Designing a nanobody against an AlpA family regulator

How can a nanobody cover a patch of leucine, valine and tryptophan while satisfying the positive charges and exposed backbone beside it? That is the problem posed by this site on an AlpA family transcriptional regulator from Nitrosomonadales.

Target sequence: MQSNLLQSVPAHGQQHQVIDYLITRKTVEKLSGLSRATIYRLIKAGKFPRPLSIGSGAVRWRQSDVVAWQQSLSATV

Starting nanobody: QLQLVESGGGLVQAGGSMRLSCAASRNIEDIRMGWHRQAPGKQRELVAKILGSRIDYADSVKGRFTISRDNTKNTVYLQMNSLKVEDTAVYYCAARDLLTEETYWGQGTQVTVSS

Nothing here has been assayed, and every structure and effect on binding is a model's prediction. Numbering runs sequentially along each chain rather than by an antibody scheme. Each step edits the working design, the best nanobody so far, and its edits are dropped unless they improve on it.

1. What does E29Q/K49W do to the starting design? It is predicted to bind worse. Beforehand, E29 in CDR1 hydrogen-bonds to target S35, and K49 in CDR2 grazes target S74. The variant cannot be placed reliably, so the cost of losing either charge cannot be separated from that of adding a bulky ring.

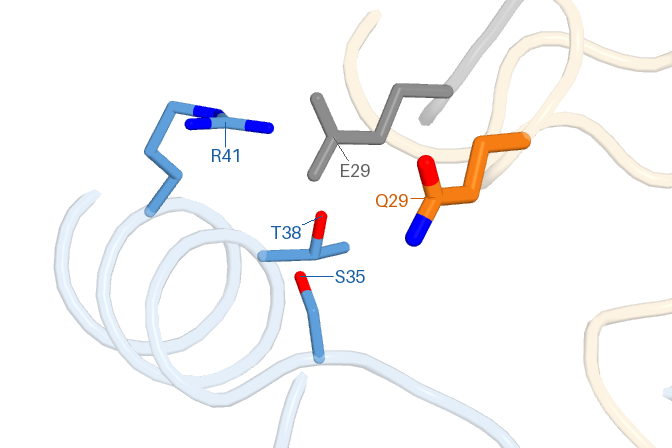
E29Q near target S35, T38 and R41, with the old side chain gray, the new one orange and target residues blue. Dashes in these pictures mark polar contacts in a single prediction; a bond that most other predictions lack is treated as absent in the text.

2. How does D30Y/S53I/L98E fare? The calculation strongly disfavors it. D30 in CDR1 had a hydrogen bond to target T38 and a salt bridge to target R41, S53 in CDR2 a backbone bond to target G33, and L98 in CDR3 contact with target L42. No dependable pose remains, perhaps because a paired charge is removed and a new one faces a hydrophobic surface.

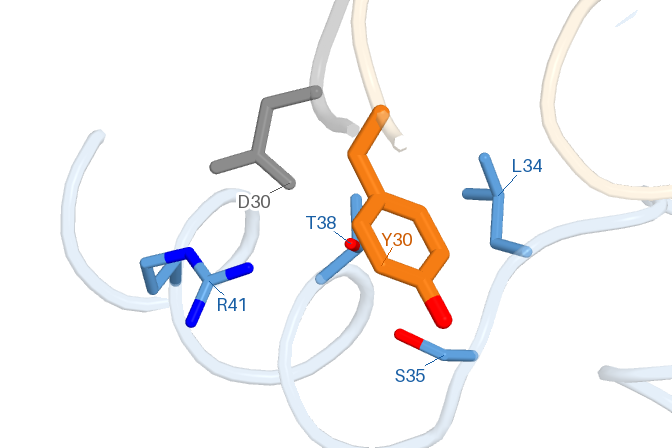
D30Y laid onto the earlier pose, near target L34, S35, T38 and R41.

3. What about G52R/L98I? Predicted binding is far worse. Tiny G52 in CDR2 lay just against target G33, where arginine may not fit, and isoleucine branches earlier than the leucine that met target L42. Without a trustworthy pose, both explanations are guesses.

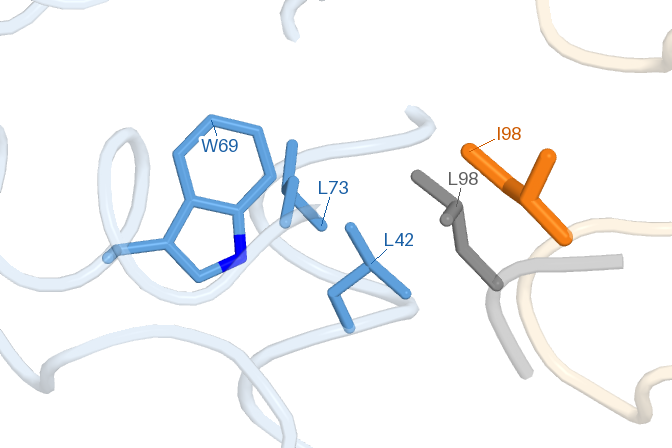
L98I beside target L42, W69 and L73.

4. Does L51P/A95L/L98I help? It is predicted to be very harmful, leaving no convincing pose. L51 in CDR2 had rested on target L34, while A95 in CDR3 had no lasting contact. Proline could distort CDR2, although L98I is a suspect shared with the previous step.

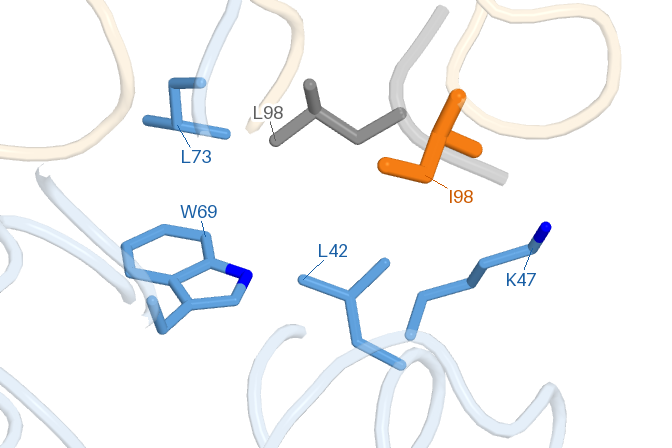
L98I laid onto the earlier pose, near target L42, K47, W69 and L73.

5. What follows from I55P/R96H? The modelled interface improves, and both edits enter the working design. In CDR3, H96 packs against target V77, which arginine only brushed. Position 55 has no steady contact before or after, yet nearby L51 gains target W69, and R54 gains target S32 and G33. Proline may shape CDR2, but neither edit is tested alone.

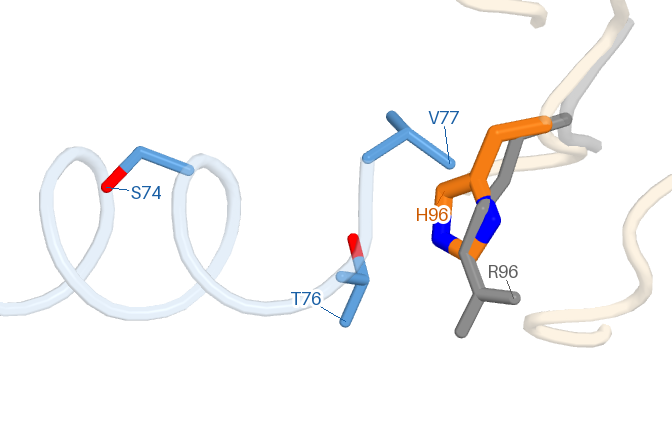
R96H beside target S74, T76 and V77.

6. How is L51I/L98K/E101Q received? It is heavily disfavored, and its placement is uncertain. L51 had covered target L34 and W69, L98 had met target L42, and E101 in CDR3 had paired with target K47. Removing an acid and adding a lysine plausibly suits this positive neighborhood poorly.

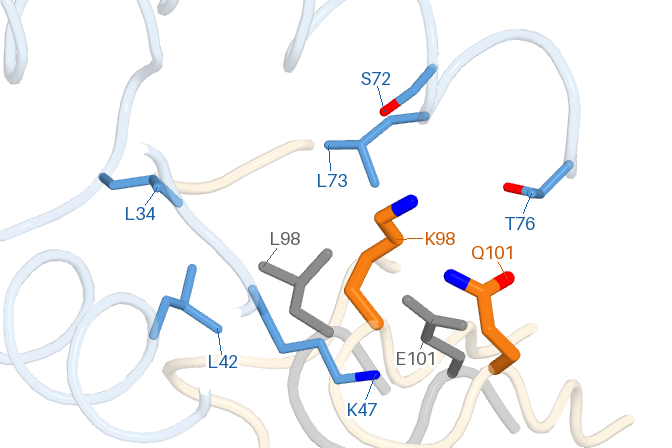
L98K/E101Q laid onto the earlier pose, near target L34, L42, K47 and L73.

7. What happens with R32I/R54K? The nanobody is predicted to bind better, so both are kept. I32 in CDR1 retains contact with target V77. K54 in CDR2 keeps the hydrogen bond to target L31's backbone and the packing on target S32, though not on G33. The contacts do not explain the gain; a hydrocarbon may simply suit the target's valine better than a charged group.

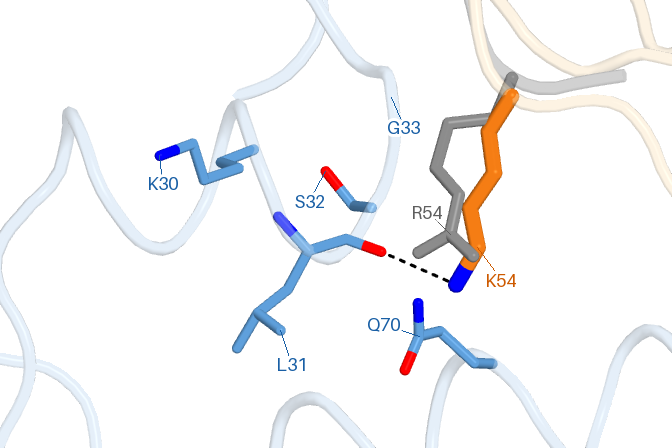
R54K beside target L31, S32, G33 and Q70.

8. Where does I32L/S53T/T103N lead? The calculation favors it, and all three carry forward. L32 still meets target V77, and N103 in CDR3 skims target T76 as threonine did. T53 restores the backbone hydrogen bond to target G33, which had faded to a light touch. L51 also gains target L73 and L98 gains target W69, suggesting a snugger overall fit.

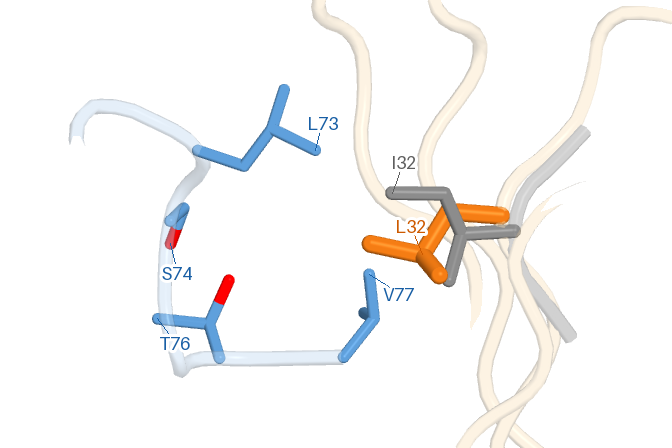
I32L beside target L73, S74, T76 and V77.

9. Does E29I/D56T make a difference? It is predicted to be helpful and joins the working design. E29, by now salt-bridged to target R41, becomes an isoleucine that only brushes target T38 and R41. Position 56 in CDR2 still lacks steady contact. New packing elsewhere, L32 on target L73 and N103 on target V77, may outweigh the lost bridge.

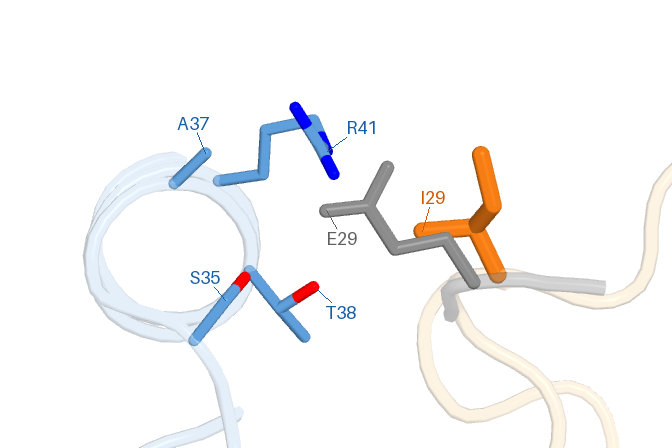
E29I beside target S35, A37, T38 and R41.

10. What is the effect of D30N/N103S? The modelled interface deteriorates sharply. N30 hydrogen-bonds to target T38 and R41 but, being neutral, cannot form aspartate's salt bridge. S103 gives up target V77 and only grazes target T76. Hydrogen bonds seem a poor substitute for charge here, though either edit could contribute.

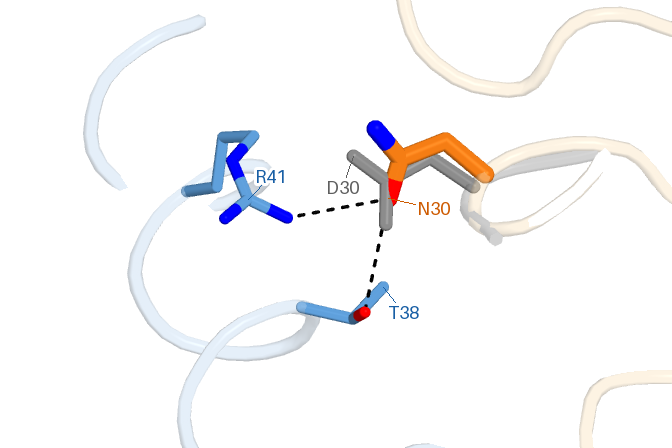
D30N beside target T38 and R41.

11. How do the two tyrosines of I29Y/D30Y perform? Predicted binding falls steeply, with no reliable pose. I29 had only lightly touched target T38 and R41, whereas D30 bonded to both. Losing the aspartate is the likelier cause, though adjacent rings might also crowd CDR1.

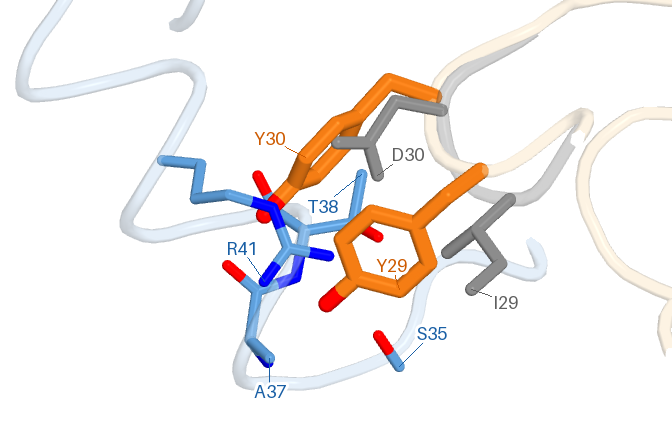
I29Y/D30Y laid onto the earlier pose, near target S35, A37, T38 and R41.

12. What does L32F/L51S bring? The calculation strongly disfavors it. F32 keeps target L73 and V77 and reaches target L34 and W69 as well. However, S51 abandons leucine's hold on target L34, W69 and L73, and T53 loses a hydrogen bond to target G33. The larger ring apparently cannot make up for what CDR2 loses.

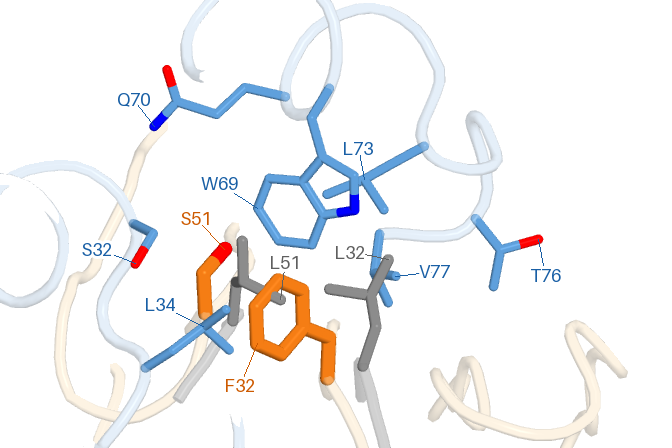
L32F/L51S among target S32, L34, W69, L73 and V77.

13. And D30L/E101D? This pair is predicted to bind much worse. L30 lies against target T38, R41 and L42 but makes neither hydrogen bond nor salt bridge. The shorter D101 keeps its bridge to target K47 while losing the packing against it. Each position thus keeps only part of its role, which may explain the drop.

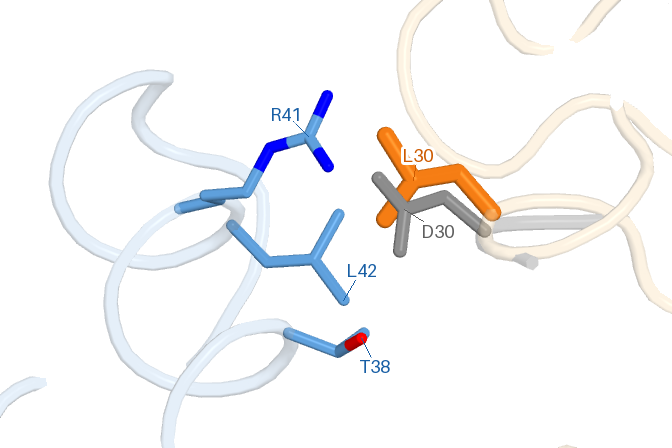
D30L beside target T38, R41 and L42.

14. How does I29W/L32V compare? The modelled interface deteriorates. For all its size, W29 only skims target T38 and R41. V32 loses target L73 and scarcely reaches target V77, which also slips away from the binder's framework H36 and CDR3 N103. Valine is probably too short here.

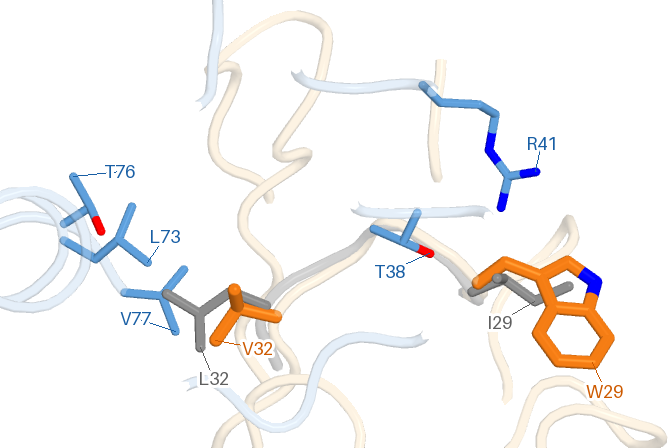
I29W/L32V with target T38, R41, L73, T76 and V77.

15. What comes of D30N/L32Y? It is predicted to be severely harmful. The edits remove the charge that paired with target R41 and put a large, polar-tipped ring where leucine met target L73 and V77. No credible pose emerges to show which matters more.

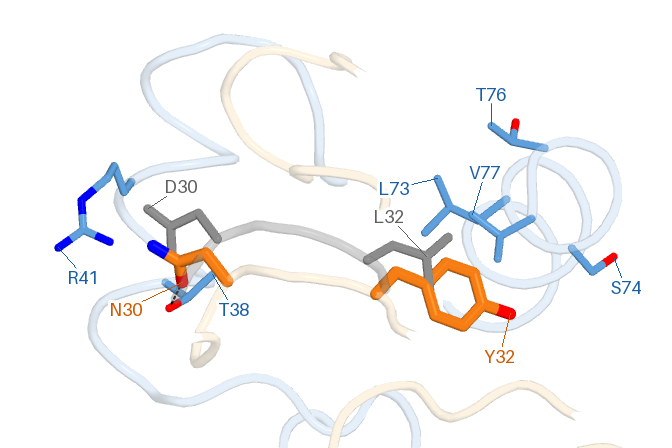
D30N/L32Y with target T38, R41, L73 and V77.

16. Is K49L/K54A/H96L useful? It is predicted to bind far worse. L49 gains packing on target V77, but A54 loses lysine's hydrogen bond to the backbone of target L31, and L96 keeps target V77 without T76. The binder's A94 and N103 also lose target V77. Extra hydrocarbon does not appear to repay these losses.

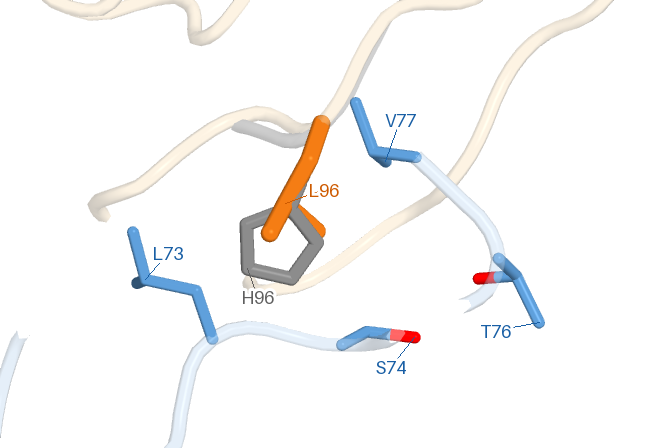
H96L beside target L73, S74, T76 and V77.

17. What does the calculation make of D30L/L51I? It disfavors the pair by a wide margin. L30 touches target T38 and R41 without polar bonds, and I51 holds target L34 but loses W69 and L73. T53 also drops a bond to target G33, and L98 leaves target W69. Since leucine and isoleucine are isomers, shape seems to matter at 51, although D30L could account for much of the decline.

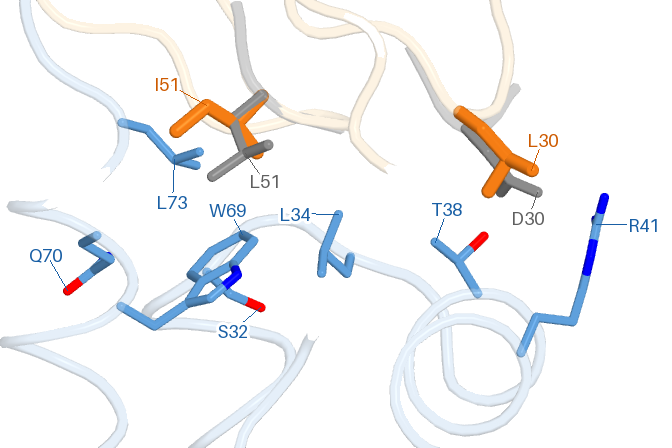
D30L/L51I with target L34, T38, R41, W69 and L73.

18. How does K49H/K54Y/E101Y turn out? The modelled interface deteriorates greatly, and the pose shifts. H49 has no steady partner, Y54 leaves target L31 and S32 for Q70 and Q71, and Y101 offers target K47 a hydrogen bond in place of a salt bridge. D30 gains bonds to target S35 but loses its bridge to target R41. Forfeiting both bridges, plus some packing by L32 and L51, is the probable cost.

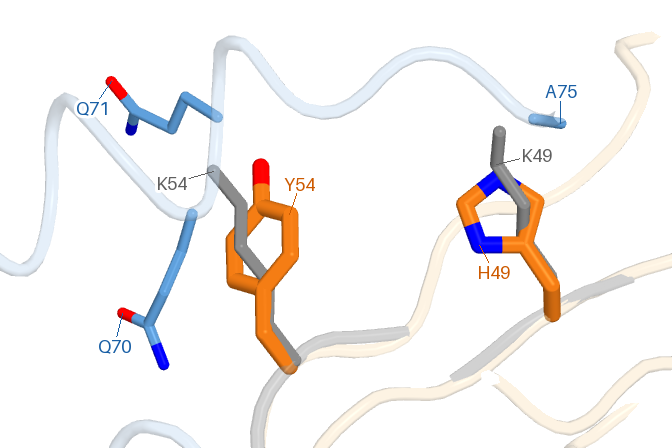
K49H/K54Y near target Q70, Q71 and A75, with the old binder laid onto the new pose.

19. What do the serines of L32S/G52S do? They are predicted to be harmful together. S52 hydrogen-bonds to the backbone of target G33 and S35 and packs against target L34 and S35. Yet the binder's S32 loses target L73 and hardly reaches V77, while L51 loses target W69, H96 loses target V77, and T53 loses a bond to target G33. The new bonds seem worth less than what is lost.

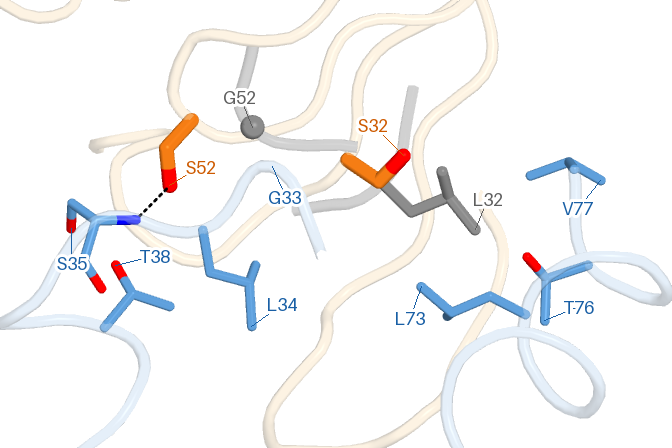
L32S/G52S with target G33, L34, S35, L73 and V77.

The best design is the one from step 9, carrying E29I/R32L/S53T/R54K/I55P/D56T/R96H/T103N. It is predicted to bind far better than the start, with a confidently modelled interface.

Final nanobody: QLQLVESGGGLVQAGGSMRLSCAASRNIIDILMGWHRQAPGKQRELVAKILGTKPTYADSVKGRFTISRDNTKNTVYLQMNSLKVEDTAVYYCAAHDLLTEENYWGQGTQVTVSS

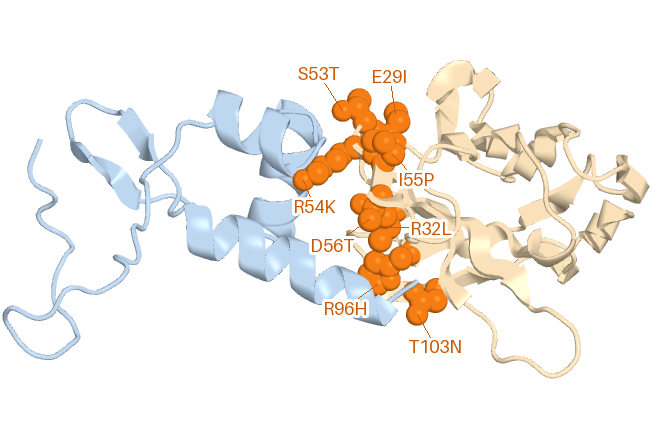
The final complex, with the target pale blue, the binder pale orange and side chains that differ from the start as orange spheres.

What, then, does this target want? The predictions favor a hydrophobic center of binder leucines at 32, 51, 98 and 99, covering target L34, L42, W69, L73 and V77. The binder's H36, A94, H96 and N103 gather around that last valine. At the edges, they favor two acids: D30 for target T38 and R41, and E101 for target K47. In CDR2, they favor hydrogen bonds from T53 and K54 to the target backbone at G33 and L31.

Because edits always come in groups, the warnings are inferences. Every variant that replaces D30, L51, L98 or E101 is strongly disfavored, even when the substitute is a close chemical relative. The predictions argue for keeping both acids, preserving leucine's shape in the center, and avoiding both small and aromatic side chains at binder position 32.